The target was a bacterial PemK family transcriptional regulator.

Target sequence: MAGLICRGEIRWYKFSKPDKKRPVLVLTRATHIEYLKTVTVAPITSAIREVPSQVHLSIEDGLQNDCVVNLDHLRTVEKSHLGSLIATLSNDRLVEIKIAILYALGF

Starting nanobody sequence (numbered sequentially): EVQLVESGGGLVQAGGSLGLSCSASGLAVSDLQVGWYRQAPGKQREFVARISVSGRINYADTVKGRFTISRDNAKNTVYLQMNSLKPEDTAVYYCSSLDYSANEYWGQGTLVTVSS

In silico complex, binder last:
Amino acid sequence: MAGLICRGEIRWYKFSKPDKKRPVLVLTRATHIEYLKTVTVAPITSAIREVPSQVHLSIEDGLQNDCVVNLDHLRTVEKSHLGSLIATLSNDRLVEIKIAILYALGF
Amino acid sequence: EVQLVESGGGLVQAGGSLGLSCSASGLAVSDLQVGWYRQAPGKQREFVARISVSGRINYADTVKGRFTISRDNAKNTVYLQMNSLKPEDTAVYYCSSLDYSANEYWGQGTLVTVSS
Repeated sequence: MAGLICRGEIRWYKFSKPDKKRPVLVLTRATHIEYLKTVTVAPITSAIREVPSQVHLSIEDGLQNDCVVNLDHLRTVEKSHLGSLIATLSNDRLVEIKIAILYALGF
Repeated sequence: EVQLVESGGGLVQAGGSLGLSCSASGLAVSDLQVGWYRQAPGKQREFVARISVSGRINYADTVKGRFTISRDNAKNTVYLQMNSLKPEDTAVYYCSSLDYSANEYWGQGTLVTVSS
């Protein structure tokens, strides 16, 4: 279990079974996140589609490979299943994430 | 009202170059995620290139190394420089944008024809 979990962190997400890990981006607002048992995340995948609901990530974001955050597949996960920190997105990148969320949800 | 107007389309020989422009009004291009898309007759519209609000650039694999997207904030215009053109690049090219609220805007398109 990592310490404080914050929005913009990319962390390993551990499935309850089996021992499969996948990267996810933490989206839940900073206010009260430490008191929540669950958080909203978006999965990160190498299956890149060039749609506005996907945000490209790369070595510039602290990752080893080109991949995308998929805002069409928002998930609620237990905080206890979040693993070690991989990277933290900058505020400018979070603006791009916000636009992609709004696009994906149609607001 | 936000408007996007493409220009620069035309007929060009294979191996040639062509520059497209997307002029915006109503919003600053520095506040927009701007993309180029293209649609050949009978085909689905496909992504070509995008420049995000932070200036991050992405290209479709089919155009990497041949096309360059850029932004000129002073002229409120986004450009697509297309080099080493192939007949399969023939399409109507569209400029599209998202603002900070994810409002989507589209231009009318400009035809590019690449002859062999």

All structures and binding outcomes described here were predicted by computation, and none was measured experimentally.

## Candidate 1

Histidine in place of Arg56 in the binder's CDR2, with leucine in place of Ala102 in CDR3, was predicted to weaken binding greatly relative to the starting design. Arg56 had formed salt bridges with target Glu60 and Asp61 while lying against the like-charged Arg93. Ala102 had rested on target Leu102 and Tyr103. The candidate could not be placed reliably on the target, so neither lost charge pairing nor crowding by the leucine could be established as the cause.

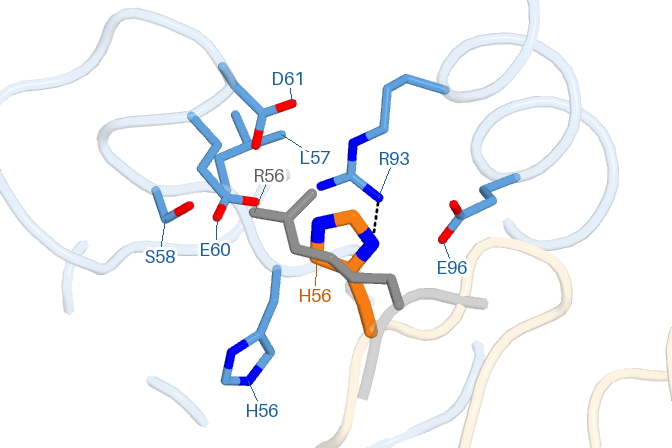
Histidine in place of binder Arg56 near target Glu60, Asp61 and Arg93, with the old side chain in gray, the new one in orange and target residues in blue. These views use one predicted model apiece and draw its polar contacts as dashes; the text counts only contacts that most of the models share.

## Candidate 2

Valine in place of Tyr100 and aspartate in place of Ala102, both in CDR3, were strongly disfavored by the calculation. The original residues had covered a hydrophobic stretch of target helix, Tyr100 at Val95 and Ala102 at Leu102 and Tyr103. No dependable complex emerged. A smaller side chain and a new charge may both have suited this surface poorly.

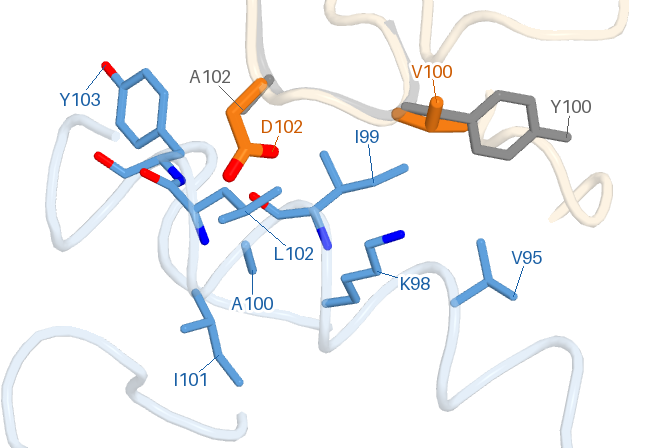
Valine in place of binder Tyr100 and aspartate in place of Ala102, overlaid on the earlier pose beside target Val95, Leu102 and Tyr103.

## Candidate 3

With threonine in place of Ser52 and serine in place of Arg56 in CDR2, predicted binding was essentially unchanged. Threonine kept a hydroxyl and the hydrogen bond to target Glu96. The new serine only grazed target Arg93 and Glu96, giving up the salt bridges to Glu60 and Asp61, and binder Asn58 lost its hydrogen bond to target His56. Relief of the repulsion from Arg93 may have offset these losses. The starting design was retained.

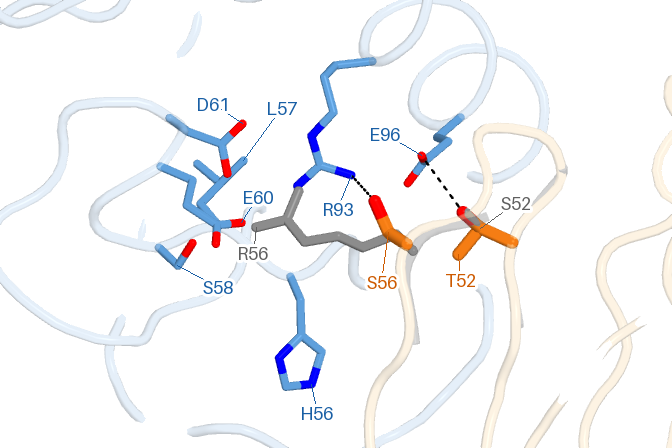
Threonine in place of binder Ser52 and serine in place of Arg56, with target Glu60, Asp61, Arg93 and Glu96.

## Candidate 4

Leucine in place of Ser54 and arginine in place of Asn58, both in CDR2, were predicted to strengthen binding. Leucine exchanged a hydrogen bond to target Glu96 for packing against the helical residues Asp92, Arg93 and Glu96, presumably along their aliphatic portions. Arginine preserved the hydrogen bond and packing with target His56 and also reached Glu50 in a target loop, forming a salt bridge. Either substitution could have supplied the gain, and both were carried forward in the best design so far.

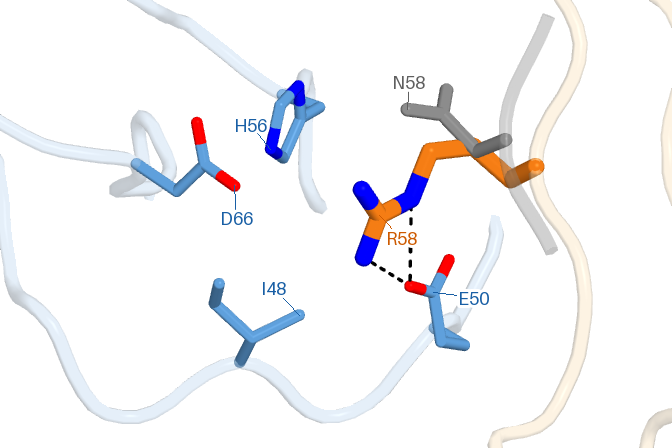
Arginine in place of binder Asn58, with target Ile48, Glu50, His56 and Asp66.

## Candidate 5

In CDR3, aspartate in place of Ala102 and arginine in place of Glu104 were expected to hurt binding severely. Ala102 had contacted target Leu102 and Tyr103, while Glu104 had only brushed Tyr103. The calculation gave no trustworthy arrangement of the complex. As in candidate 2, a carboxylate beside this nonpolar patch was a plausible cause, although it was again not tested alone.

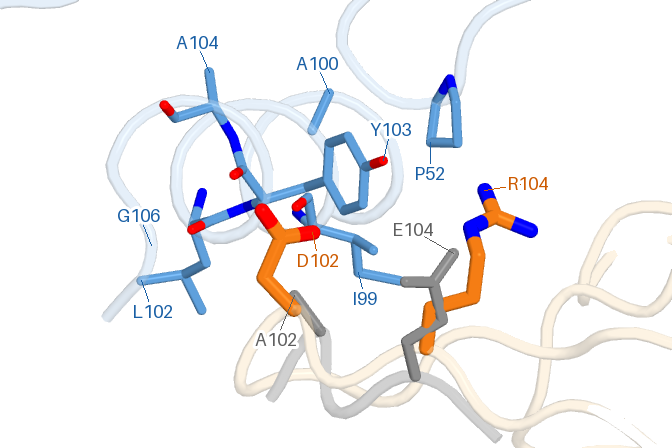
Aspartate in place of binder Ala102 and arginine in place of Glu104, overlaid on the earlier pose beside target Pro52, Leu102 and Tyr103.

## Candidate 6

Phenylalanine in place of Leu54 in CDR2, combined with histidine in place of Leu98 in CDR3, was predicted to be highly deleterious. Leu54 had lain along target Asp92, Arg93 and Glu96, and Leu98 had nestled among target Pro52, Ile99 and Tyr103. With the binding mode unresolved, a polar ring in this hydrophobic cluster and excess bulk at binder position 54 both remained possible explanations.

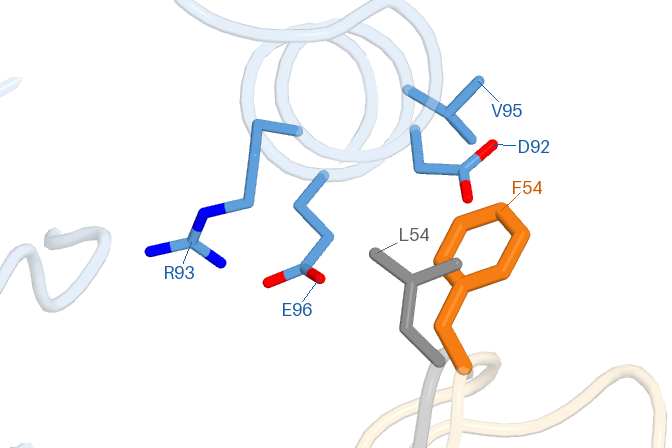
Phenylalanine in place of binder Leu54, with target Asp92, Arg93, Val95 and Glu96.

## Candidate 7

With tyrosine in place of Arg50 in CDR2 and tryptophan in place of Asp99 in CDR3, predicted binding was sharply reduced. Arg50 had held target Glu50 through a salt bridge and a hydrogen bond to its backbone, whereas Asp99 had scarcely reached target Ile99. New contacts could not be assigned with confidence. Removing a positive partner of Glu50 probably contributed, but the bulky tryptophan may also have interfered.

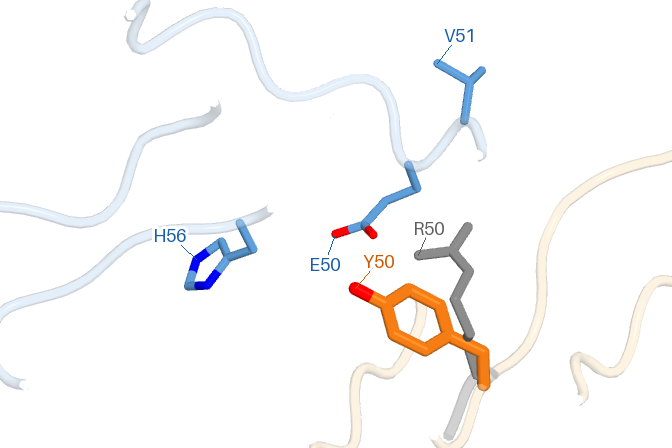
Tyrosine in place of binder Arg50, overlaid on the earlier pose beside target Glu50, Val51 and His56.

## Candidate 8

Asparagine in place of Ser101 and valine in place of Glu104, both in CDR3, were disfavored by the calculation. Asparagine, like serine, made only marginal contact with target Leu102 and Phe107. Valine settled against target Tyr103 more closely than glutamate had. However, binder Leu98 lost its packing with target Pro52 and Tyr103, as did binder Val53 with target Ile99, and these losses appeared to outweigh the local gain.

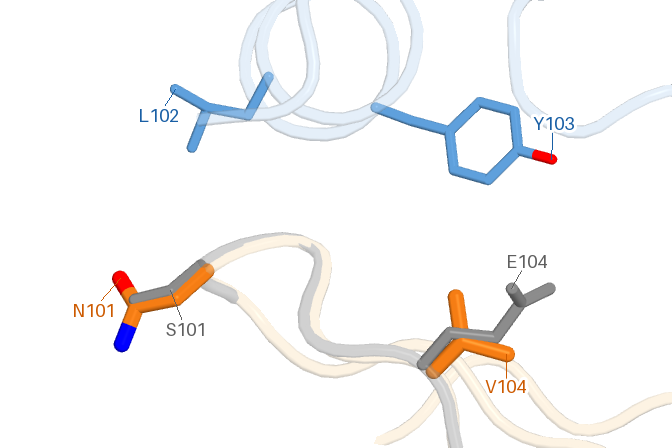
Asparagine in place of binder Ser101 and valine in place of Glu104, with target Leu102 and Tyr103.

## Candidate 9

Serine in place of binder Arg58, together with lysine in place of Tyr100, was predicted to weaken binding substantially. Serine formed a hydrogen bond with target Glu50 but lost the salt bridge and the contacts with His56. Tyr100 had covered target Val95 and Ile99, whereas lysine merely skimmed Ile99 and Leu102. Binder Val53 also lost its packing against Ile99, so both charge pairing and hydrophobic burial seemed to suffer.

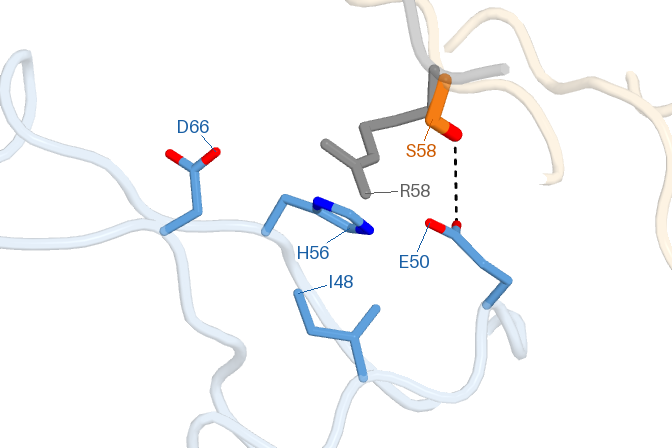
Serine in place of binder Arg58, with target Ile48, Glu50, His56 and Asp66.

## Candidate 10

With phenylalanine in place of Val53 in CDR2 and tryptophan in place of Glu104 in CDR3, predicted binding was improved. Phenylalanine kept the contact with target Ile99 and extended it to Glu96. Where glutamate had hardly met target Tyr103, tryptophan spanned Val51, Pro52 and Tyr103. Binder framework residue Tyr37 gained a hydrogen bond to the backbone of target Glu50, although binder Leu98 no longer lay against Tyr103.

The aromatic rings probably buried more nonpolar surface, but their contributions were not separated. Both joined Leu54 and Arg58 in the best design so far.

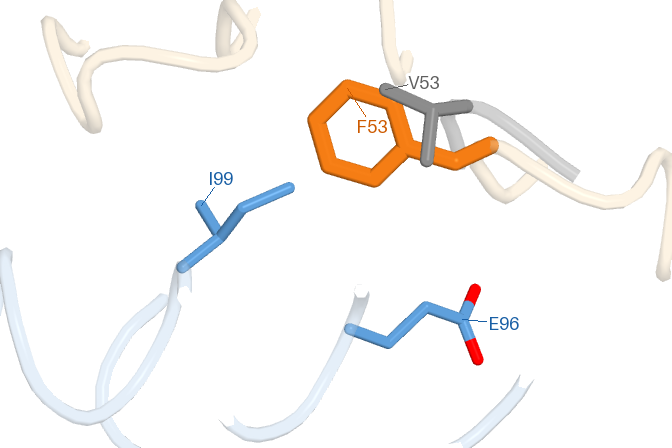
Phenylalanine in place of binder Val53, with target Glu96 and Ile99.

## Candidate 11

Glycine in place of binder Ser52 and tyrosine in place of Ala102 were heavily disfavored by the calculation. Glycine removed the hydroxyl that had bonded to target Glu96, and tyrosine put a large ring where a methyl group had met target Leu102 and Tyr103. No reliable complex was obtained. Every replacement of Ala102 had ended this way, suggesting limited room, although each came with another substitution.

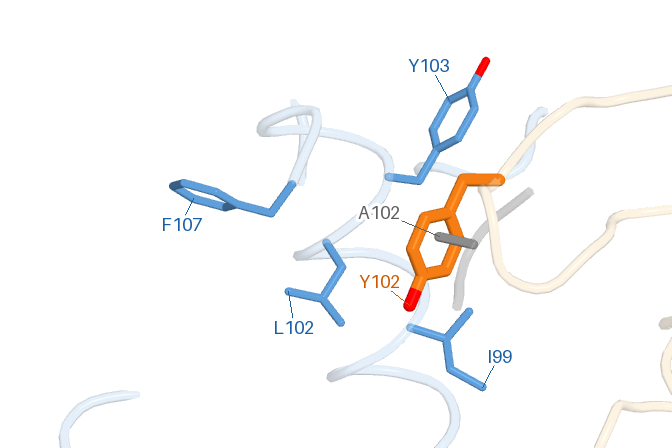
Tyrosine in place of binder Ala102, with target Ile99, Leu102, Tyr103 and Phe107.

## Candidate 12

In CDR2, alanine in place of Phe53 and isoleucine in place of Leu54 were expected to hurt binding. Isoleucine retained leucine's packing with target Asp92, Arg93 and Glu96, and both new residues made backbone hydrogen bonds to Glu96. Alanine still touched Glu96 but fell short of target Ile99. The added polar contacts apparently did not compensate for that lost hydrophobic packing.

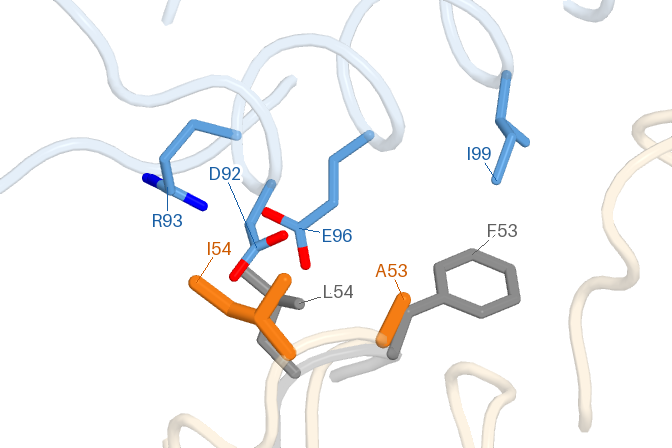
Alanine in place of binder Phe53 and isoleucine in place of Leu54, with target Asp92, Arg93, Glu96 and Ile99.

## Candidate 13

Lysine in place of Arg50 and threonine in place of Arg58, both in CDR2, were predicted to be strongly deleterious. Lysine maintained the salt bridge to target Glu50. Threonine made only slight contact with Glu50, forfeiting arginine's salt bridge and its hold on target His56, and binder Phe53 lost its packing with target Glu96. Together with candidate 9, this suggested that binder position 58 benefited from length and positive charge.

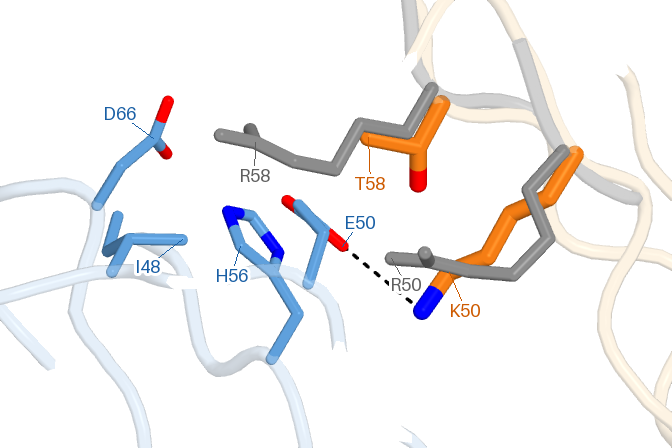
Lysine in place of binder Arg50 and threonine in place of Arg58, with target Glu50 and His56.

## Candidate 14

With isoleucine in place of binder Phe53 and glutamate in place of Arg56, predicted binding was greatly reduced. Phe53 had covered target Glu96 and Ile99, and Arg56 had paired with target Glu60 and Asp61. The candidate's position on the target was uncertain. Charge reversal beside these acidic residues could have introduced a repulsion that the neutral serine of candidate 3 avoided.

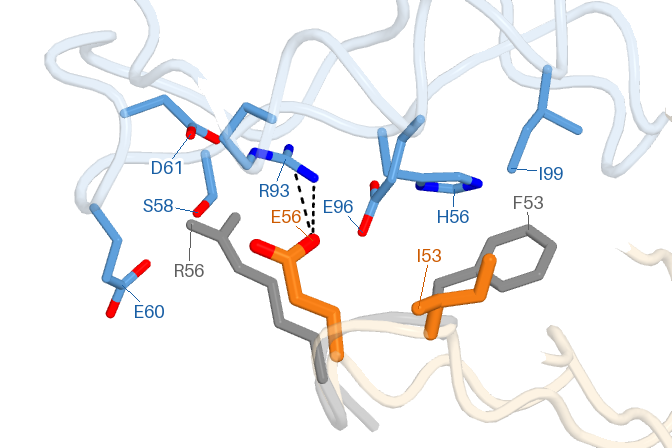
Isoleucine in place of binder Phe53 and glutamate in place of Arg56, with target Glu60, Asp61, Glu96 and Ile99.

## Candidate 15

Lysine in place of binder Arg56 and isoleucine in place of Trp104 were predicted to weaken binding markedly. Lysine still paired with target Glu60 but lost Asp61, and it remained near the like-charged Arg93. Isoleucine contacted target Tyr103 without reaching Val51 or Pro52. Packing of binder Phe53 with target Glu96, and of binder Leu54 with target Arg93, also disappeared. Since removing Arg56 had been tolerated in candidate 3, the missing tryptophan may have mattered more.

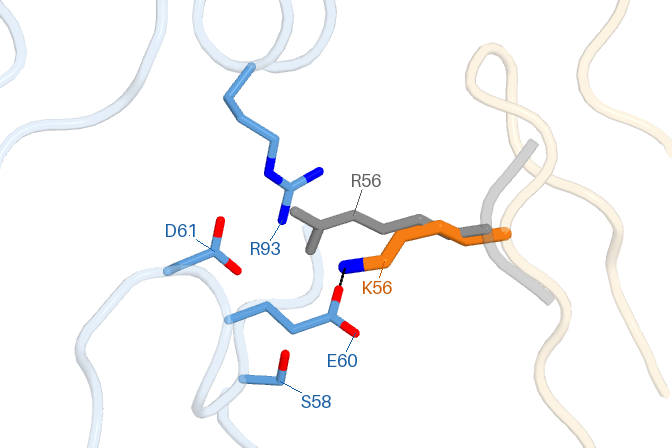
Lysine in place of binder Arg56, with target Ser58, Glu60, Asp61 and Arg93.

## Candidate 16

Proline in place of Ser52 and serine in place of Arg56, both in CDR2, were disfavored by the calculation. Proline lost the hydrogen bond to target Glu96, and serine offered a hydrogen bond to target Glu60 instead of the salt bridges. Binder Leu54 gained a backbone hydrogen bond to Glu96 but lost its packing there and at target Arg93. The contrast with candidate 3 implicated proline, although the surrounding designs differed.

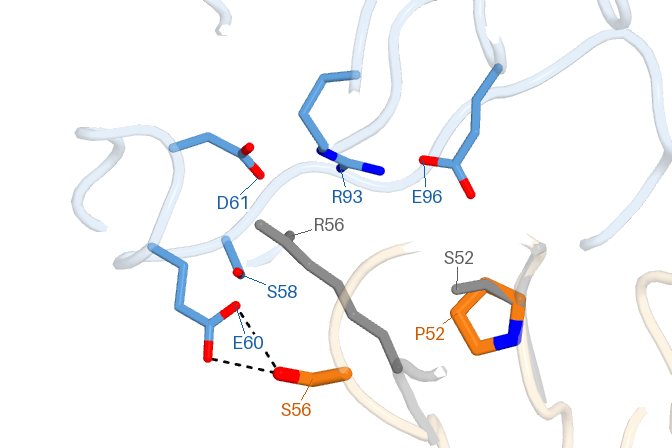
Proline in place of binder Ser52 and serine in place of Arg56, with target Glu60, Asp61, Arg93 and Glu96.

## Final design and target preferences

Candidate 10 was the best design overall, carrying Phe53, Leu54, Arg58 and Trp104. Its predicted binding was greatly improved over the starting design, and its interface was modelled with moderate confidence.

Final sequence: EVQLVESGGGLVQAGGSLGLSCSASGLAVSDLQVGWYRQAPGKQREFVARISFLGRIRYADTVKGRFTISRDNAKNTVYLQMNSLKPEDTAVYYCSSLDYSANWYWGQGTLVTVSS

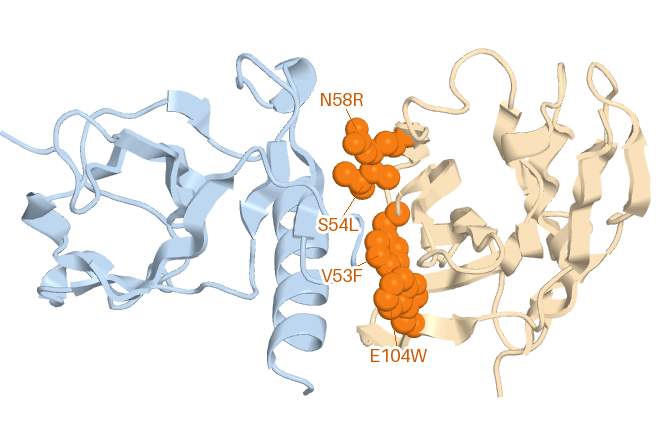
The final complex, with the target in pale blue, the binder in pale orange and side chains that differ from the start as orange spheres.

Because substitutions came in pairs, preferences at single positions remained inferences. On the polar side of the site, the predictions favored arginines at binder positions 50 and 58 around target Glu50 and His56, and a small hydroxyl side chain at 52 facing Glu96. Arginine at 56 complemented target Glu60 and Asp61, though serine was tolerated in one setting.

For packing, the predictions favored phenylalanine at binder position 53, leucine at 54 and 98, and tyrosine at 100 along the target helix bearing Glu96 and Ile99. They also favored a small alanine at 102 and a broad tryptophan at 104 bridging target Val51, Pro52 and Tyr103. They argued against bulk or charge at binder position 102, polar or charged replacements at 98 and 100, an acid at 56, short side chains at 53 and 58, and loss of the hydroxyl at 52.